Target, a putative isochorismatase family protein: MKKAIIVADMLNDFVTGRLGSVRAQKIVPNIANLIKKARKQGIPIIYLRDVHTPTDREMKIWGEHAMKGTKGSEIIPELKPESADIVIEKRWYGGFPNTGLPEILKKMGIDTLIFTGVSTDICIQNDVAFAYFSGFDTIVLRDSTASIDEEAHEYALKYMKNIYGTEITTSDRVL

Starting nanobody, numbered sequentially along the chain: DVQLQASGGGSVQAGGSLRLSCVASQNISDFSLVGWYRQVPGSQRERVALIYGRRIRYAGSVEGRFTISRDNAKNSIYLQMNNLKPEDSAVYYCRAERTAEYWGQGTQVTVSS

Here is the predicted structure of the unmutated complex.
Amino acid sequence: MKKAIIVADMLNDFVTGRLGSVRAQKIVPNIANLIKKARKQGIPIIYLRDVHTPTDREMKIWGEHAMKGTKGSEIIPELKPESADIVIEKRWYGGFPNTGLPEILKKMGIDTLIFTGVSTDICIQNDVAFAYFSGFDTIVLRDSTASIDEEAHEYALKYMKNIYGTEITTSDRVL
Amino acid sequence: DVQLQASGGGSVQAGGSLRLSCVASQNISDFSLVGWYRQVPGSQRERVALIYGRRIRYAGSVEGRFTISRDNAKNSIYLQMNNLKPEDSAVYYCRAERTAEYWGQGTQVTVSS
Repeated sequence: MKKAIIVADMLNDFVTGRLGSVRAQKIVPNIANLIKKARKQGIPIIYLRDVHTPTDREMKIWGEHAMKGTKGSEIIPELKPESADIVIEKRWYGGFPNTGLPEILKKMGIDTLIFTGVSTDICIQNDVAFAYFSGFDTIVLRDSTASIDEEAHEYALKYMKNIYGTEITTSDRVL
Repeated sequence: DVQLQASGGGSVQAGGSLRLSCVASQNISDFSLVGWYRQVPGSQRERVALIYGRRIRYAGSVEGRFTISRDNAKNSIYLQMNNLKPEDSAVYYCRAERTAEYWGQGTQVTVSS
């Protein structure tokens, strides 16, 4: 079993900025501790980074966020990627469409993905769906994922467990 | 340092309407999330409506009857409540959030059958 950790959209705009929240801030220490442990074990860290232009369809739903060339689209300093980490830019709710992520995972021999980041009911849920369809085992860390709405967070965890067989666990138990 | 002042509650017969207002002490556009929650004694606060980005979400029990809005010029968040039912009776709290969360003091809504 070969694992990789996904850190999805832990960007300034989604943590403290325009679309930030207390719940997104609360998971930061858990992710930081997890990726530190993972690097020591040689487990790859893959960041998914939302990068938008003004014409992207999401602008109608959310307004401008994570815009190319802005601090809002940068990964928060507390989780700064290291040189060995992989950073995938995306324009959709998930990191699989048109990004090269599936090819990278295949070349690395990864079969299991551990998901962290935001939002549980949006980007995480969509990434888990794509990972499941692509034949990956999926693990979601309930203490390292967050939504703006606790009800939406819990429903998304239940949905992924029941529909995709996703393992729901915590950052201190997964490694 | 951020104050939220909720008002507009009261008593109304079933089928009636009320409009709740929440005035913030700082520019309401500075928050990523604004919303209304409600609580009956002995229960947890539940989401009624929220605005996050440009997206609006409603509790299923109020969808089609309640409308959340904001007026940046008046630094205010509103909840228009139409076709009120006895089960809508609760204390209603406004909320604003970005790096910290802030709550209004609550305003009582009582709907009689």

All structures and binding outcomes here are predictions, with no measurements behind them.

## Step 1: E97W

Problem: Glu97 in the binder's CDR3 touches target Ser21 and Val22, hydrogen-bonds to the Val22 backbone and forms a salt bridge with Arg23. What does E97W do?

Solution: The mutant is predicted to bind more weakly. Tryptophan hydrogen-bonds to the target backbone at Gly17 and Gly20, but this apparently cannot repay the lost links to Val22 and Arg23.

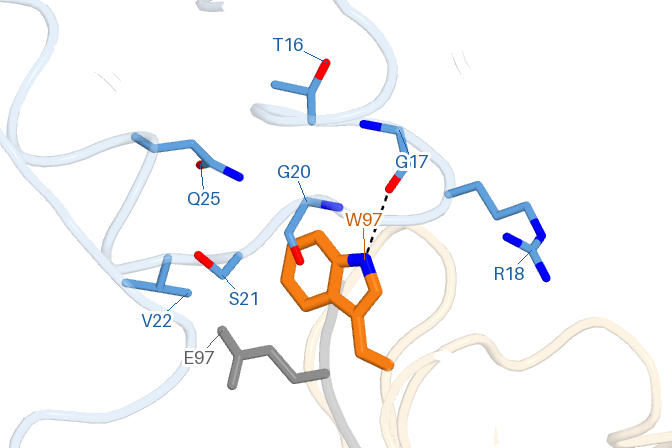
E97W near target Gly17, Gly20 and Val22, with the old side chain gray, the new one orange and target residues blue. Here and below, any dashes link polar atoms that lie close in one sampled model; a bond that most other predictions lack is treated as absent in the text.

## Step 2: L33M+Y52R

Problem: Leu33 in CDR1 rests on target Ile148. Tyr52 in CDR2 touches target Leu19, Trp62 and Ile148 and hydrogen-bonds to the Leu19 backbone. How does L33M+Y52R fare?

Solution: It scores below the starting design. Arg52 keeps the hydrogen bond but loses Trp62, while Met33 only grazes Ile148. Reduced packing at either position could be responsible.

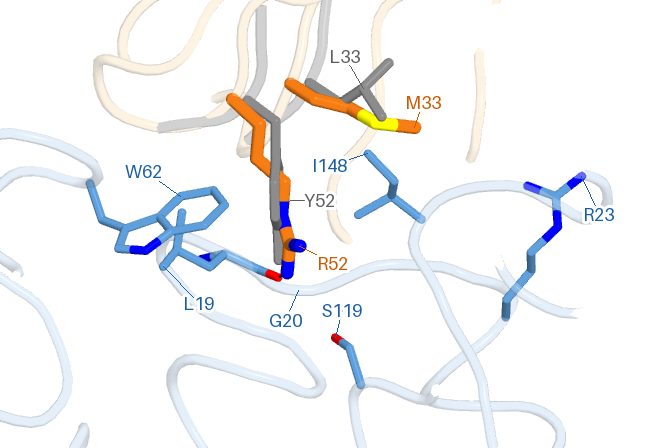
L33M+Y52R with target Leu19, Trp62 and Ile148.

## Step 3: R55Y+R98T

Problem: Arg55 in CDR2 lies against target Ile61 and Trp62. Arg98 in CDR3 touches target Gly17 and hydrogen-bonds with Thr16 and Gln25. What follows from R55Y+R98T?

Solution: The pair is predicted to be tolerated, and the starting design remains the current lead. Tyr55 keeps only Trp62 and Thr98 makes little contact, so neither arginine seems essential here.

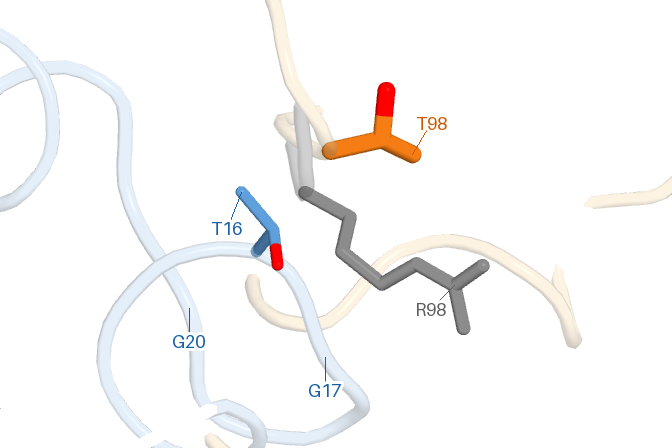
R98T beside target Thr16, Gly17 and Gly20.

## Step 4: R55K

Problem: R55K preserves the positive charge beside target Ile61 and Trp62. Does the exchange matter?

Solution: It scores level with the current lead and is not kept. Lysine touches only Trp62, again suggesting that this position's contact with Ile61 is dispensable.

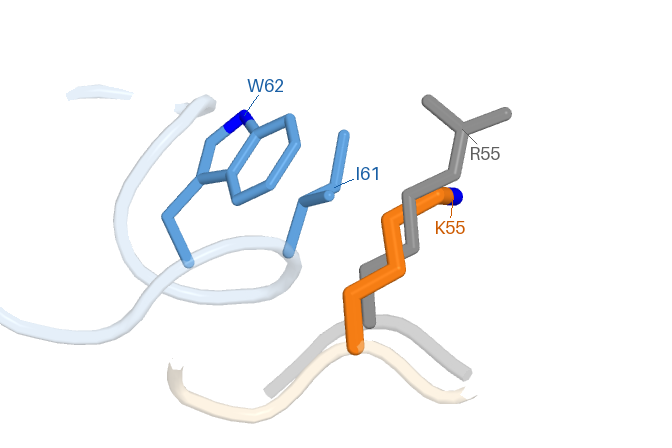
R55K beside target Ile61 and Trp62.

## Step 5: E97D

Problem: E97D shortens the acidic side chain that contacts target Ser21 and Val22 and pairs with Arg23. What is the effect?

Solution: This variant is predicted to bind more tightly and becomes the current lead. Asp97 gives up the salt bridge but retains the packing and the backbone hydrogen bond. Binder Arg95 now hydrogen-bonds to the target's Ile148 backbone, and binder Glu101 reaches Val22. The shorter acid may let CDR3 settle more favorably.

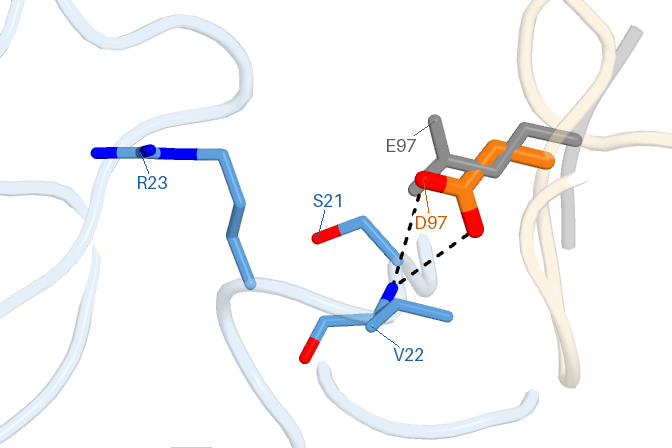
E97D with target Ser21, Val22 and Arg23.

## Step 6: R54M

Problem: In the current lead, Arg54 of CDR2 hydrogen-bonds to the target's Met59 backbone and lies along Ile61, Trp62 and Gly63. How does R54M compare?

Solution: Predicted binding is about the same, and Arg54 stays. Methionine retains Trp62 and Gly63, so a long, flexible side chain may suffice without the hydrogen bond.

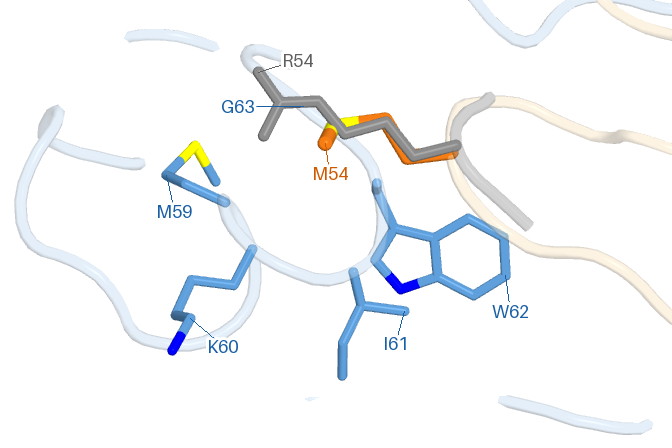
R54M along target residues Met59 to Gly63.

## Step 7: R98F

Problem: Binder Arg98 touches target Gly17 and hydrogen-bonds to the Thr16 backbone, while its own backbone bonds with Ser21 and Gln25. What happens with R98F?

Solution: The mutant is a far poorer predicted binder and cannot be placed reliably on the target, so no contacts explain the result. Since threonine is tolerated in step 3, the rigid ring is a likelier cause than the missing arginine.

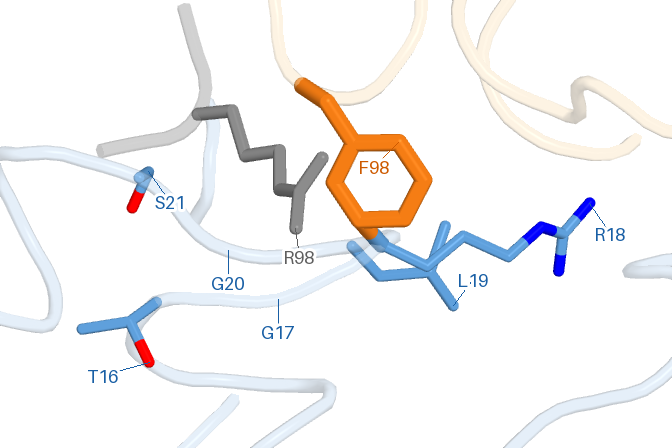
R98F with target residues Thr16 to Ser21.

## Step 8: S32D

Problem: Ser32 in CDR1 sits against target Leu19 and hydrogen-bonds to the Gly20 backbone. What does S32D bring?

Solution: The mutation is predicted to be severely damaging, and no trustworthy bound arrangement emerges. One possibility is that aspartate, larger, charged and unable to donate serine's hydrogen bond, fits badly so near the target backbone.

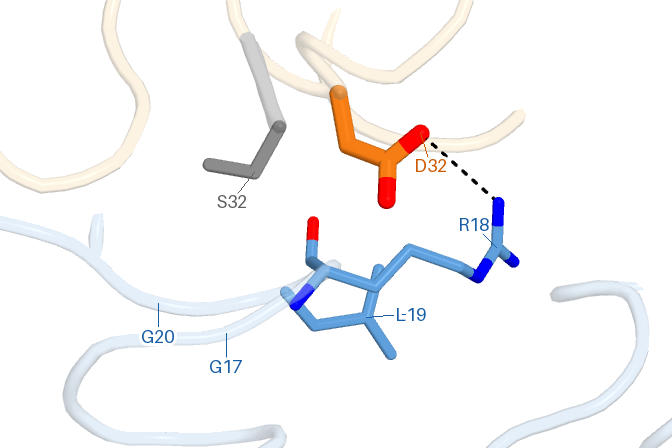
S32D near target Leu19 and Gly20.

## Step 9: R55F+T99N

Problem: Binder Arg55 contacts target Ile61 and Trp62, and Thr99 in CDR3 leans on target Thr16. Where does R55F+T99N rank?

Solution: It scores below the current lead. Phe55 keeps only Trp62, Asn99 merely brushes the target, and binder Arg95 loses its hydrogen bond. The earlier tolerance of Tyr55 casts suspicion on Asn99, without isolating it.

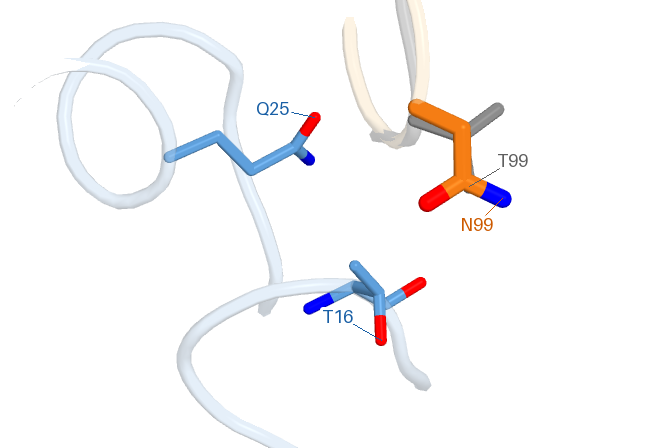
T99N beside target Thr16 and Gln25.

## Step 10: R55P+T99R

Problem: R55P+T99R changes the same two residues, facing target Ile61 and Trp62 at one site and Thr16 at the other. How does this pair do?

Solution: It is predicted to be advantageous, and both mutations join the current lead. The contact partners are unchanged and do not explain the gain. Proline might stiffen CDR2, or arginine might suit the surface around Thr16, but neither can be credited alone.

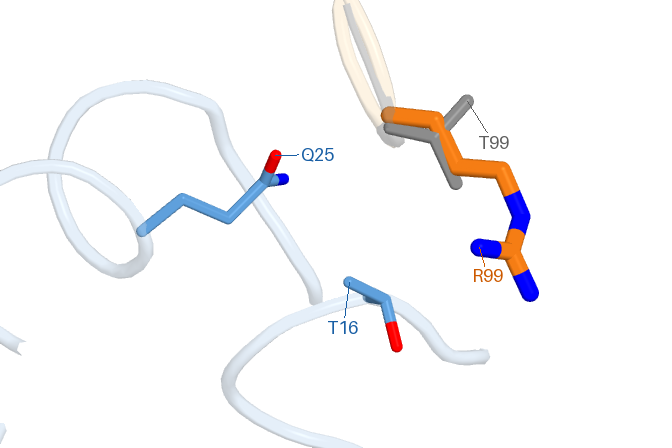
T99R beside target Thr16 and Gln25.

## Step 11: D97E

Problem: Binder Asp97 touches target Ser21 and Val22 and hydrogen-bonds to the latter's backbone. What does D97E, restoring the original residue, do in this setting?

Solution: The revertant is expected to be a much weaker binder. Glutamate regains the salt bridge with target Arg23 but leaves Ser21, and binder Arg98 loses its backbone bond to Ser21. As in step 5, the fit of the loop appears to outweigh the charge pair.

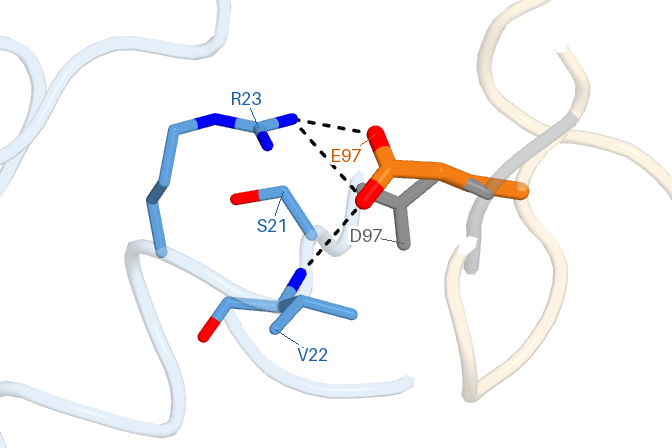
D97E with target Ser21, Val22 and Arg23.

## Step 12: L50I

Problem: Leu50 in CDR2 rests against target Asp149. Does moving the side chain's branch point with L50I change anything?

Solution: The swap is predicted to be tolerated, though it is not carried forward. Ile50 only skims target Ile148, suggesting that leucine's contact contributes little.

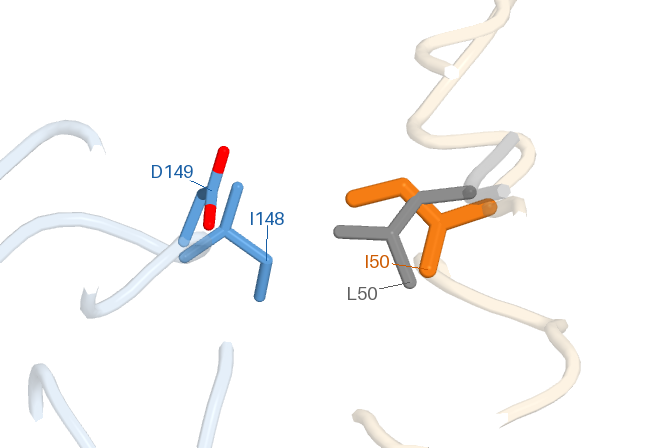
L50I near target Ile148 and Asp149.

## Step 13: S32L

Problem: S32L puts a hydrophobic residue where serine touches target Leu19 and hydrogen-bonds to Gly20. What results?

Solution: The design is predicted to bind much more weakly. Leucine meets target Leu19 and Ile148, but the hydrogen bond disappears, the nanobody shifts, and its Tyr52 loses hold of Leu19. Together with S32D, this suggests a need for a small hydrogen-bond donor.

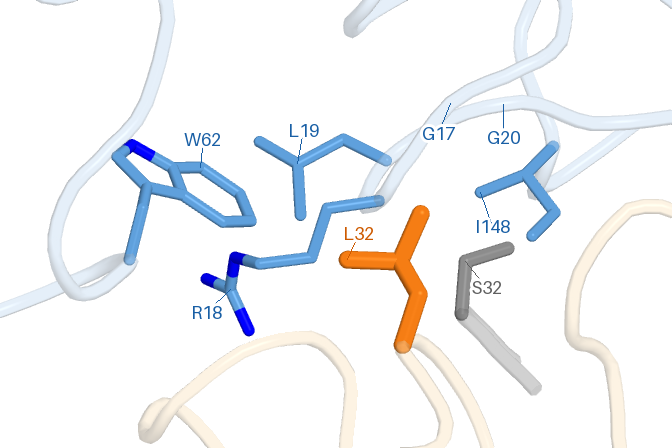
S32L with target Leu19, Gly20 and Ile148.

## Step 14: Y52R+P55A

Problem: Binder Tyr52 spans target Leu19, Trp62 and Ile148, while binder Pro55 lies on Ile61 and Trp62. How does Y52R+P55A perform?

Solution: It scores far below the current lead. Ala55 keeps both partners, but Arg52 again misses Trp62, and binder Arg47 loses its salt bridge to target Glu151. New polar contacts elsewhere apparently cannot compensate. The missing aromatic ring is a plausible cause, though removing proline may also matter.

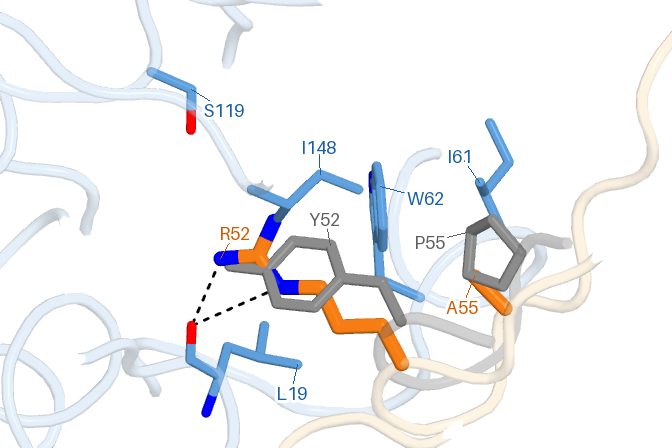
Y52R+P55A with target Leu19, Ile61, Trp62 and Ile148.

## Step 15: R99D

Problem: Binder Arg99 lies against target Thr16. What comes of reversing its charge with R99D?

Solution: A much weaker binder is expected. Asp99 finds no stable partner, and binder Asp97 loses both its Ser21 contact and its hydrogen bond to Val22. Repulsion between the two nearby acids may disturb CDR3.

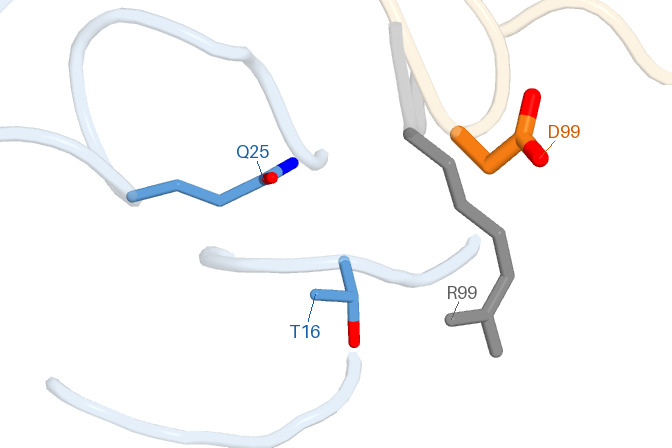
R99D beside target Thr16 and Gln25.

## Step 16: L33M

Problem: Binder Leu33 contacts target Ile148. What does L33M do on its own?

Solution: It gives a better predicted binder, which becomes the current lead. Met33 stays on Ile148, and binder Asp97 moves its packing from Val22 to Ile148. Binder Arg47 trades its Glu151 salt bridge for a backbone hydrogen bond. Flexible methionine may fit this hydrophobic spot better. That points to Y52R as the liability in step 2, although the surrounding sequence differs.

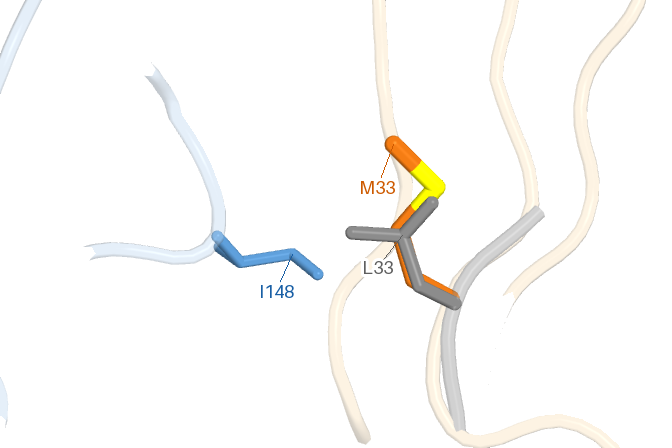
L33M beside target Ile148.

## Step 17: D97F+R99T

Problem: Binder Asp97 now touches target Ser21 and Ile148 and still hydrogen-bonds to Val22, while binder Arg99 meets Thr16. What does D97F+R99T yield?

Solution: The pair is predicted to be very damaging. Phe97 lies along target Gly20 to Val22 without the hydrogen bond, Thr99 hardly reaches the target, and binder Arg98 loses its bond to Thr16. The result echoes E97W, but either mutation could contribute.

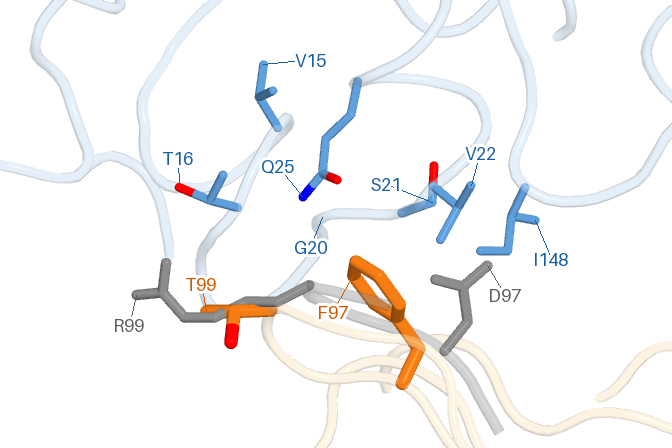
D97F+R99T with target Thr16, Gly20, Ser21 and Val22.

## What the predictions favor

The best design carries L33M+R55P+E97D+T99R. It scores far above the start, and its interface is modelled with confidence.

Final sequence: DVQLQASGGGSVQAGGSLRLSCVASQNISDFSMVGWYRQVPGSQRERVALIYGRPIRYAGSVEGRFTISRDNAKNSIYLQMNNLKPEDSAVYYCRADRRAEYWGQGTQVTVSS

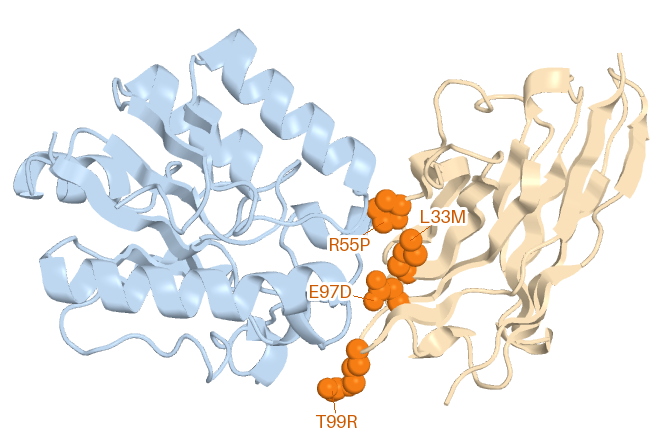
The final complex, with the target pale blue, the binder pale orange and the side chains that differ from the start as orange spheres.

Along the target backbone from Thr16 to Val22, the predictions favor short polar side chains: binder Ser32 to hydrogen-bond with Gly20, and Asp97 with Val22. Against the target's hydrophobic residues, they favor aromatic Tyr52 across Leu19, Trp62 and Ile148, with flexible Met33 also on Ile148. Pro55 and Arg99 are favored as a pair.

Binder Arg47 in the framework and Arg57 in CDR2 form salt bridges with target Asp149, and Arg57 also with Asp121. Positive charge probably suits both positions, though neither is varied. Binder positions 50, 54 and 55 appear fairly forgiving.

The predictions argue against aspartate or leucine at binder position 32, arginine at 52, bulky aromatics at 97 or 98, and an acid at 99. They also disfavor lengthening Asp97 to glutamate, even though that adds a salt bridge.